This nanobody covers a patch built from several pieces of the target. Arg73 and Asp74 sit at the end of a helix, with Gln72 just before them. Beside them are the Ala76-Gly77 loop and Leu78 on a strand, and further along lie Gln108 on a second helix and Gly112 at the C-terminus. On the other side is the loop running through Asn36, Leu37 and Ala38. So it is a mix of charged helix end, small flat loop residues and a little grease. The target is the ribonuclease P protein component from Betaproteobacteria, the protein partner of the RNA that trims the 5' leader off precursor tRNAs. Everything below, structures and outcomes alike, was computed, and nothing was measured at the bench.

Target: MPKSHRLRKANEFSSVIQFKCSASSEFLQIFAKPNNLAHSRLGLIVASKIEQLAAKRNRVKRLLRELFREQQRDLAGLDMVVRLRRPVIRDDSSRMIDEARALMLQLQRCCG

Starting nanobody: EVQLVESGGGQVETGGSLRLSCQASGSLSSLYNMAWFRQRPGKEREFVATIAIRTGFATYGSSVKGRFTISRDNAKSTVYLQMNSLKPEDTAVYYCYAGLEDSESWGQGTQVTVSS

Predicted complex (target, then binder):
Amino acid sequence: MPKSHRLRKANEFSSVIQFKCSASSEFLQIFAKPNNLAHSRLGLIVASKIEQLAAKRNRVKRLLRELFREQQRDLAGLDMVVRLRRPVIRDDSSRMIDEARALMLQLQRCCG
Amino acid sequence: EVQLVESGGGQVETGGSLRLSCQASGSLSSLYNMAWFRQRPGKEREFVATIAIRTGFATYGSSVKGRFTISRDNAKSTVYLQMNSLKPEDTAVYYCYAGLEDSESWGQGTQVTVSS
Repeated sequence: MPKSHRLRKANEFSSVIQFKCSASSEFLQIFAKPNNLAHSRLGLIVASKIEQLAAKRNRVKRLLRELFREQQRDLAGLDMVVRLRRPVIRDDSSRMIDEARALMLQLQRCCG
Repeated sequence: EVQLVESGGGQVETGGSLRLSCQASGSLSSLYNMAWFRQRPGKEREFVATIAIRTGFATYGSSVKGRFTISRDNAKSTVYLQMNSLKPEDTAVYYCYAGLEDSESWGQGTQVTVSS
């Protein structure tokens, strides 16, 4: 996933969160905002308070970035912030990804 | 690589309409989205509209929302920009954009001039 497709600065995250377009699932909360860019961008909040092992945090981030890269054909012009709400064990990974996919589609309608 | 060819630019009176076209060719399987940007005289290039190729989901810059519509014809690998209620401040070179997995591609641009 290119660097231009990532949110990096705290004010970018805050701007998306404050836009009031969001949805939640068991594992995730996703926020979205139109961004005036040709492509969509992804910000991830995977707090050590939620997942204490760095390797597991990095795995969650990688899975979500891989999903977002695949979803670029379905997404355009949205900044999205994905926040992990609880730890993800191996058996839950596919369910977390299914949740993320469904929430991303739901939020397109909210922001479109 | 993806090549983009714009057409449909020209001169029109305030309040008029134009339809821009952008046809994509080349390695289209890597294509994620297409978009329009414009560069007004003396200004930086700015976002106009974008469309996701697979779903048709579209977003717009605030200055054109409600007046411009981006659409696609996937069978022709073509994206359109319908520009209605044109104003003199819409005068610009309009550029087609294609987003790919690791890169982007730009068209040569087409001039749109809106006279008073």

Numbering is sequential along each chain, not Kabat or IMGT. In the starting model, the binder's CDR2 did much of the work. Thr50 hydrogen-bonded to the backbone of target Ala38, Arg54 formed a salt bridge with Asp74, Thr55 hydrogen-bonded to the Asp74 backbone, and Phe57 rested on Leu78, Gln108 and Gly112. Tyr32 and Asn33 contributed from CDR1 and Tyr97 from CDR3. This design was the first parent, and each candidate below is compared with the parent of its moment.

The first candidate paired a CDR1 swap with a CDR2 swap, Y32H/T59S. Carrying both, the binder was predicted to be heavily impaired in binding relative to the parent, which stayed in place. Tyr32 had been lying against target Gln72 and Arg73, and Thr59 against Gly77. The model gave no reliable placement for the new side chains, so there are no new contacts to read. Both replacements are smaller, which may have cost contact area, but the pair can't be split from this result.

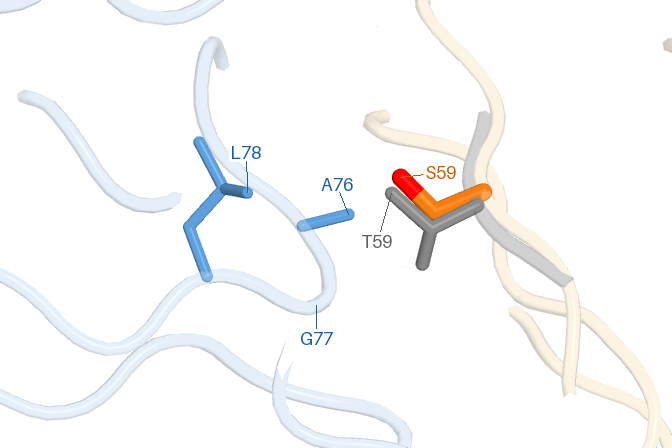
Close-up of T59S laid onto the earlier design's pose, with the old side chain in gray, the new one in orange and target residues Ala76, Gly77 and Leu78 in blue. Dashes in these pictures mark polar contacts in a single prediction; the text follows the consensus of the predictions, so the two can differ.

Next came F57Y in CDR2. The predicted affinity conferred by F57Y trailed that of the parent, so Phe57 was kept. The phenylalanine had been packed against target Leu78, Gln108 and Gly112. No dependable pose came back for the tyrosine. The swap adds only a hydroxyl, so my guess is that a polar group was unwelcome in this partly greasy spot.

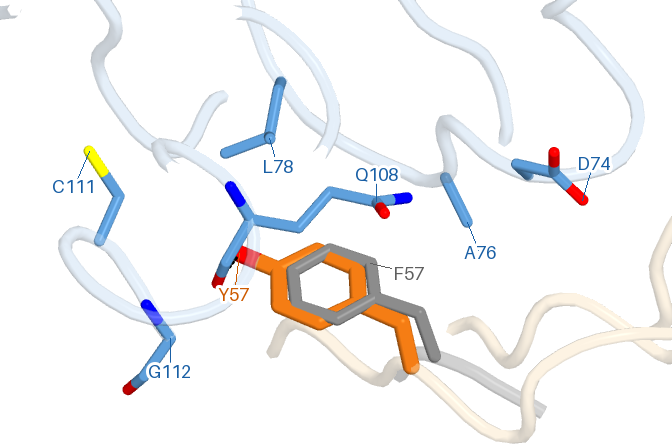
Close-up of F57Y with target residues Asp74, Ala76, Leu78, Gln108, Cys111 and Gly112.

The following candidate returned to CDR1 with Y32S alone. Predicted binding after Y32S was worse than that of the parent, and the swap was dropped. Tyr32 had its ring against target Gln72 and Arg73, and the modelled serine had no trustworthy position. Serine gives up the ring's contact area and brings no charge to offer Arg73, which probably explains the loss.

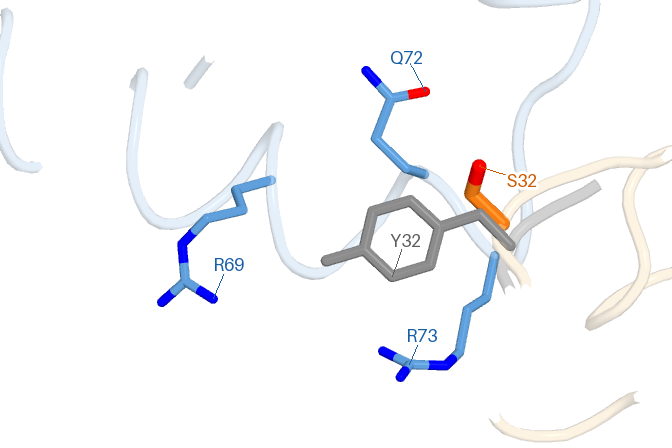
Close-up of Y32S laid onto the earlier design's pose, with target residues Arg69, Gln72 and Arg73.

T55V, in CDR2, was next. In our computational screen, T55V was predicted to weaken binding by a wide margin, and the parent stood. The Thr55 side chain had hydrogen-bonded to the backbone of target Asp74 while also touching that residue. Valine is about the same size but has no hydroxyl, so it can't make that hydrogen bond. That is the likely reason, although the valine's own pose was too uncertain to confirm it.

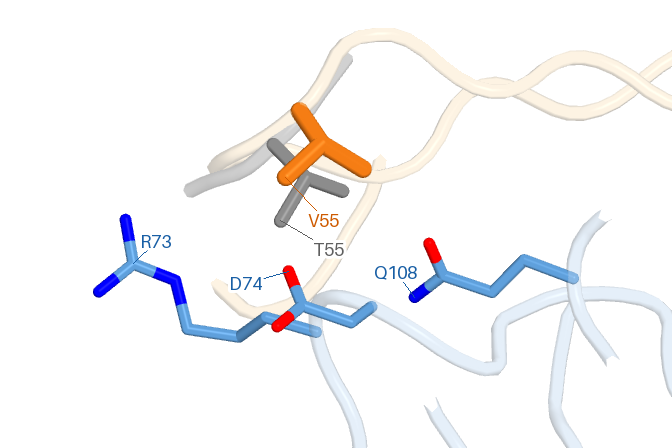
Close-up of T55V with target residues Arg73, Asp74 and Gln108.

Another CDR2 swap followed, A58T. Following A58T, the binder was expected to hold the target far less tightly, so Ala58 stayed. Ala58 had no lasting contact with the target to begin with, and the threonine could not be placed with confidence. The contacts simply don't explain this one.

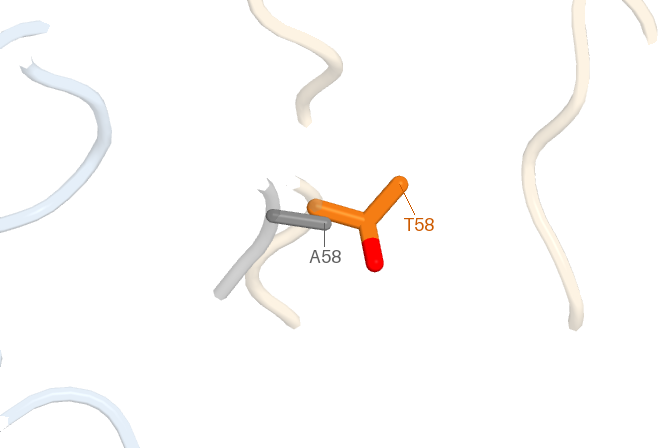
Close-up of A58T, where no target residue is close enough to be drawn.

The next candidate combined Y32D in CDR1 with T59Q in CDR2. The consequence of Y32D/T59Q was strongly improved predicted binding, and it became the new parent. Asp32 kept contact with target Gln72 and replaced the ring's packing on Arg73 with a salt bridge. Gln59 reached further than threonine had, touching Pro34 and Ala76 as well as Gly77 and hydrogen-bonding to the Cys111 backbone. Binder Lys65 also picked up a hydrogen bond to the Gly112 backbone, while Phe57 lost its contacts with Leu78 and Gly112. Opposite charge at 32 and longer reach at 59 both look helpful, but the two swaps were never separated.

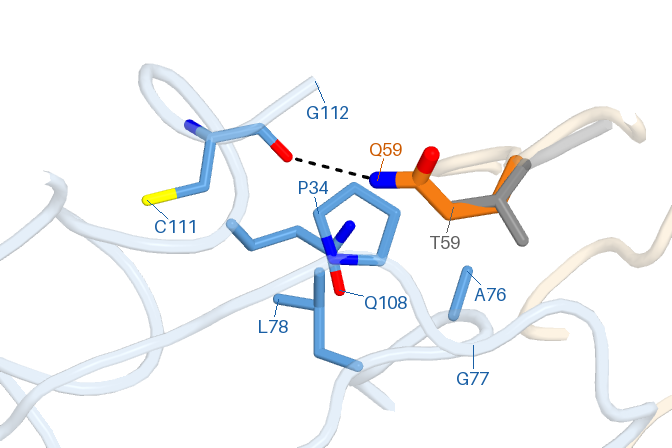
Close-up of T59Q with target residues Pro34, Ala76, Gly77, Leu78, Gln108, Cys111 and Gly112.

On that background, T55H was tried. Carrying T55H, the binder was predicted to be impaired in binding relative to the parent, and Thr55 was retained. His55 still touched target Asp74 and hydrogen-bonded to it, though no longer to its backbone. Elsewhere, Gln59 lost its hydrogen bond to the Cys111 backbone. The ring may be too bulky for this position, since hydrogen bonding to Asp74 alone did not rescue it.

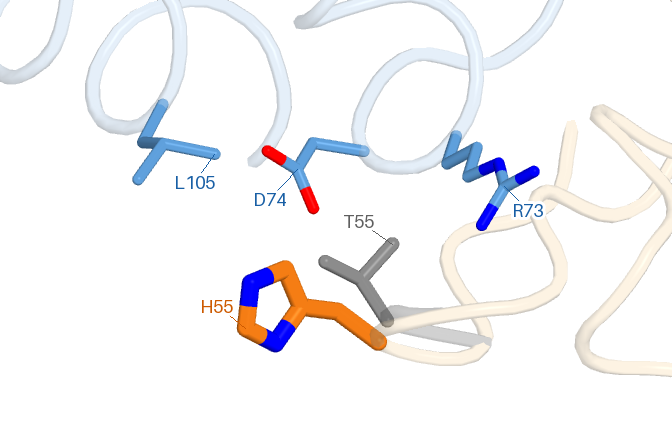
Close-up of T55H with target residues Arg73, Asp74 and Leu105.

The same residue then received T55S. The affinity conferred by T55S was predicted to exceed that of the parent, so Ser55 was carried forward. Serine kept the side-chain hydrogen bond to the Asp74 backbone and the contact with Asp74, and added a backbone-to-backbone hydrogen bond with target Arg73. There were costs, including the Lys65 hydrogen bond to Gly112. Serine keeps the hydroxyl in a smaller side chain, which may have let the loop sit closer.

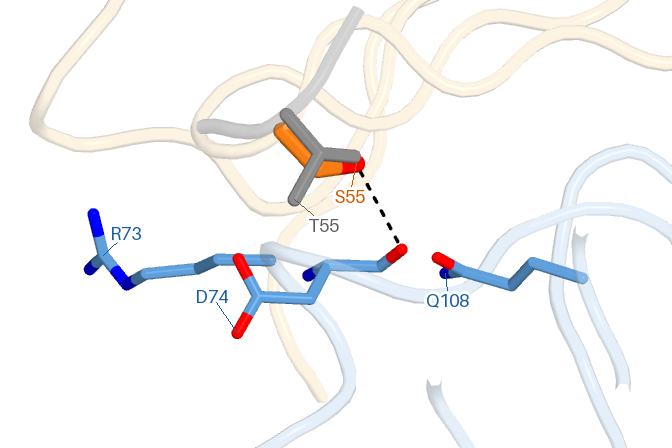
Close-up of T55S with target residues Arg73, Asp74 and Gln108.

A CDR1 pair came next, S30Y/N33F. Predicted binding after S30Y/N33F was worse than that of the parent, and neither swap was kept. Ser30 had made only marginal contact with target Arg73, and Tyr30 found nothing stable. Phe33 did settle against Ala38 and His39, where Asn33 had made only light contact. Against that, binder Ser29 lost its backbone hydrogen bond to Arg73. Added aromatic surface at 33 evidently didn't pay for the whole change, but which swap did the harm is unresolved.

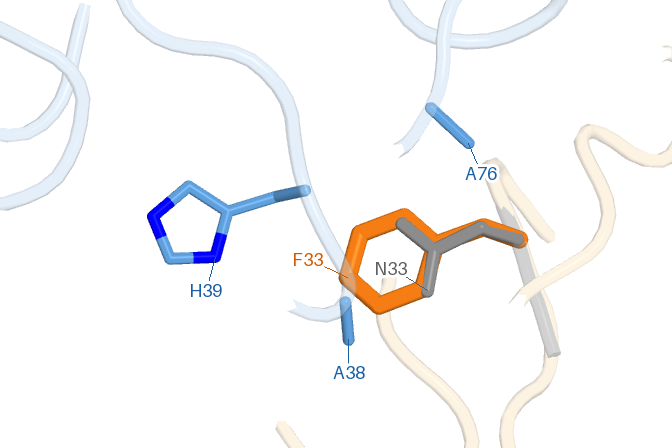
Close-up of N33F with target residues Ala38, His39 and Ala76.

Then came A52S in CDR2. In our computational screen, A52S was predicted to weaken binding severely, so Ala52 remained. Ala52 had nestled against target Asp74 and Leu75. Ser52 kept Asp74 and gained a hydrogen bond to the Arg73 backbone, but lost Leu75. Around it, Asp32 let go of Gln72 and Ser55 lost its backbone hydrogen bond with Arg73. A polar group seems to have suited this snug spot poorly, even with a new hydrogen bond in hand.

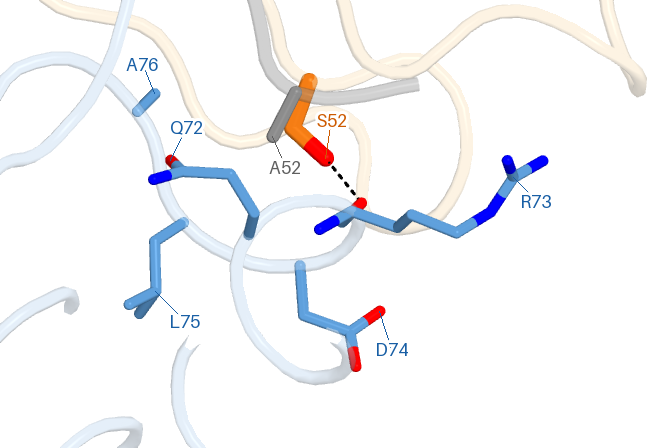
Close-up of A52S with target residues Gln72, Arg73, Asp74, Leu75 and Ala76.

N33W brought the work back to CDR1. Following N33W, the binder was predicted to bind the target more tightly, and Trp33 joined the parent. Where Asn33 had made only light contact, Trp33 spread over target His5, Ala38, His39, Gln72 and Ala76, and hydrogen-bonded to the Leu75 backbone. Ser29's hydrogen bond to Arg73 and Asp32's contact with Gln72 were lost along the way. Tryptophan offers a large aromatic surface plus a polar N-H, which phenylalanine lacks, and that probably made the difference.

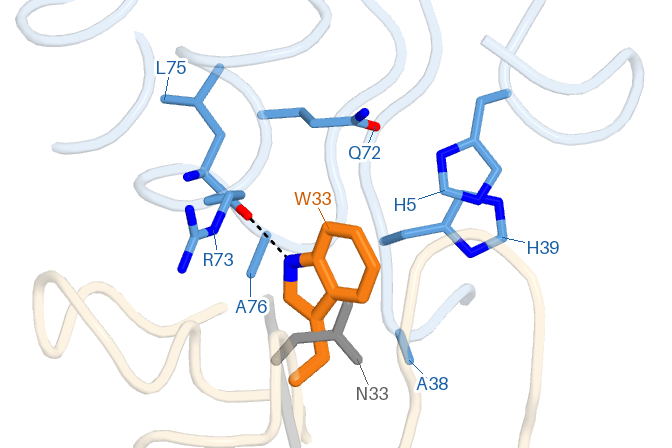
Close-up of N33W with target residues His5, Ala38, His39, Gln72, Arg73, Leu75 and Ala76.

In CDR3, the candidate was Y97F. The consequence of Y97F was much weaker predicted binding, so Tyr97 was kept. Both rings rested on target Ala38, so the direct contact hardly changed. The recorded loss was next door, where binder Glu101 gave up its hydrogen bond to Gln72. The missing hydroxyl is the only chemical difference, but the contacts don't show why it mattered so much.

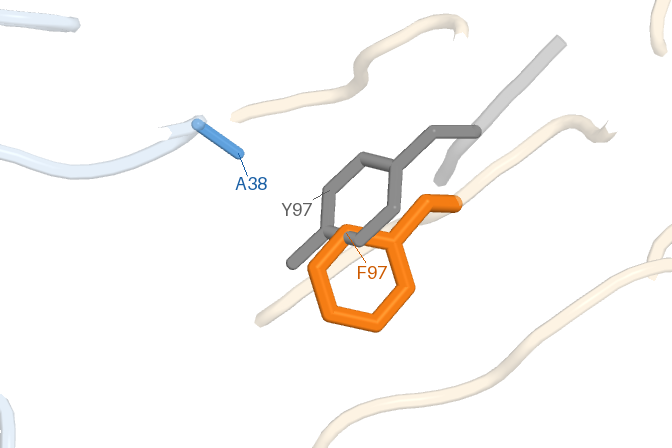
Close-up of Y97F with target residue Ala38.

Two CDR2 swaps were then combined as S55T/Q59T. Carrying S55T/Q59T, the binder was predicted to be severely impaired in binding relative to the parent, which was left unchanged. Thr55 reproduced serine's contacts with target Asp74. Thr59 lost Pro34 and the hydrogen bond to the Cys111 backbone, getting one to the Ala76 backbone instead. Binder Arg54 also lost its salt bridge and hydrogen bond to Glu70. The shorter side chain at 59 is a plausible contributor, but not a proven one.

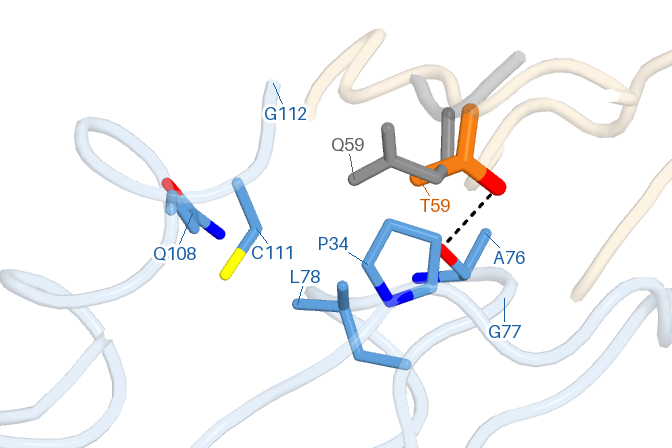
Close-up of Q59T with target residues Pro34, Ala76, Gly77, Leu78, Gln108, Cys111 and Gly112.

S55T appeared again, this time with a CDR3 swap, as S55T/D102P. The predicted affinity conferred by S55T/D102P trailed that of the parent, and both swaps were discarded. Thr55 again matched serine's contacts with Asp74, while Pro102 lost the faint touch Asp102 had made on target Pro2. The bigger losses were ionic: Arg54 with Glu70, and Glu101 with Arg69. Those losses fit the weaker prediction, though they can't be assigned to either swap.

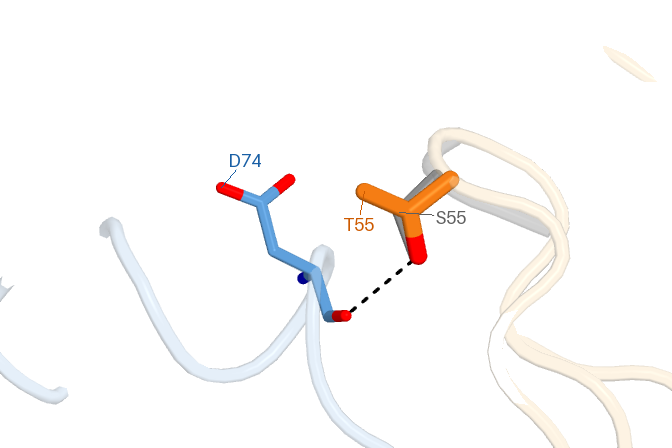
Close-up of S55T with target residue Asp74.

Next was A52Q/E101Y, spanning CDR2 and CDR3. Predicted binding after A52Q/E101Y was far worse than that of the parent, so neither was adopted. Ala52 had sat against target Asp74 and Leu75. Glu101 had touched Pro2, formed a salt bridge with Arg69 and hydrogen-bonded to Gln72. Neither new side chain could be placed reliably. Tyrosine can't replace glutamate's negative charge opposite Arg69, which may be part of the story.

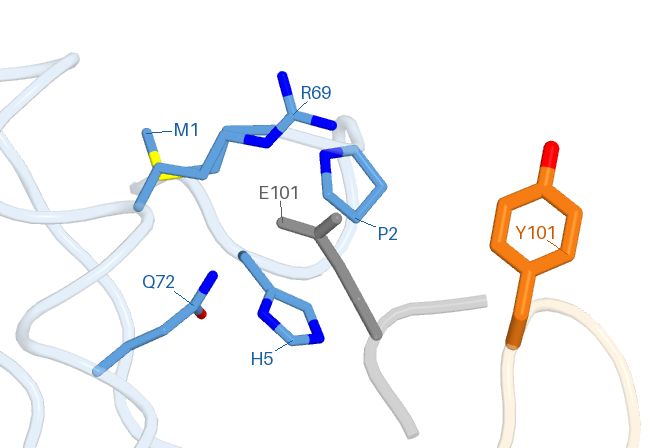
Close-up of E101Y laid onto the earlier design's pose, with target residues Met1, Pro2, His5, Arg69 and Gln72.

The last candidate was T50R/Q59E, both in CDR2. In our computational screen, T50R/Q59E was predicted to weaken binding greatly, and the parent held. Thr50 had hydrogen-bonded to the Ala38 backbone and packed on Ala38 and Ala76, while Gln59 had bridged Pro34, Gly77, Leu78 and the Cys111 backbone. No pose for either replacement was trustworthy. A long, charged arginine in place of a compact threonine is an obvious suspect, but the pair was not separated.

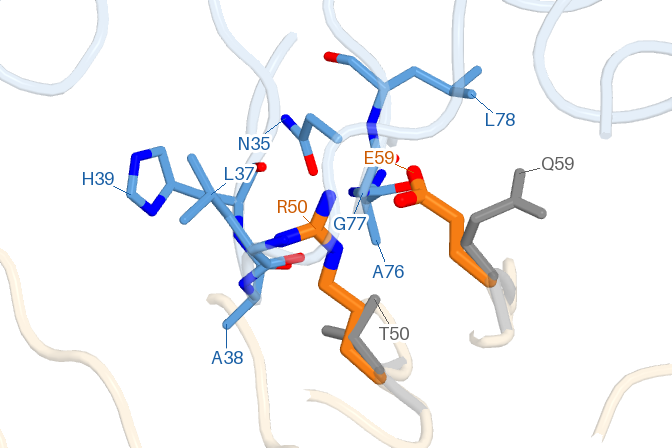
Close-up of Q59E and T50R laid onto the earlier design's pose, with target residues Asn35, Leu37, Ala38, His39, Ala76, Gly77 and Leu78.

The best design overall was therefore the parent carrying Y32D, T59Q, T55S and N33W, predicted to bind far better than the starting nanobody.

Final nanobody: EVQLVESGGGQVETGGSLRLSCQASGSLSSLDWMAWFRQRPGKEREFVATIAIRSGFAQYGSSVKGRFTISRDNAKSTVYLQMNSLKPEDTAVYYCYAGLEDSESWGQGTQVTVSS

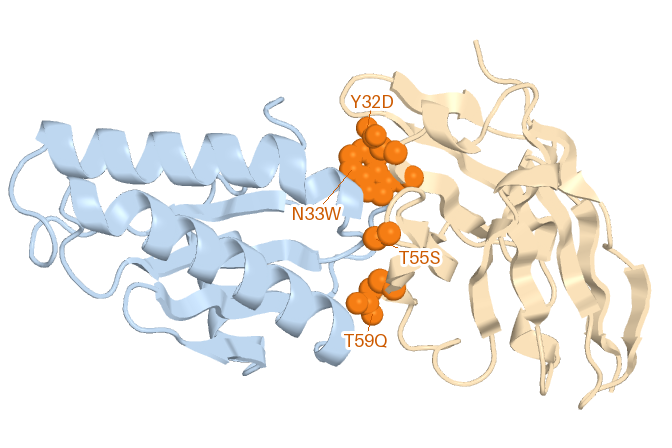
The whole final complex, with the target in pale blue, the binder in pale orange and the side chains that differ from the start as orange spheres.

So what does this target want from a binder? The predictions favor a CDR2 that fits closely around Asp74 and the loop after it. Position 55 wants a small side chain with a hydroxyl: serine did best, threonine was serviceable, and valine and histidine both lost ground. Position 52 favors plain alanine, since serine alone was costly and glutamine failed in a pair. Keep Phe57 without an added hydroxyl, and leave Ala58 alone even though its role is unexplained. Thr50 looks worth keeping for its Ala38 contacts, though its only test came in a pair. At 59, a long, neutral glutamine that reaches Pro34 and the Cys111 backbone looks best, with the caution that every swap there came with another.

In CDR1, the predictions favor tryptophan at 33, broad enough to cover Ala38, His39 and Ala76 and able to hydrogen-bond to the Leu75 backbone. Aspartate at 32 suits Arg73, while serine there did not help. In CDR3, keep Tyr97 with its hydroxyl, and probably Glu101 to face Arg69. Arg54 was never varied, but its modelled salt bridges to Glu70 and Asp74 argue for leaving it be. Above all, avoid trading away a hydroxyl at 55, adding polarity or bulk at 52, or assuming that a new hydrogen bond will make up for a poorer fit.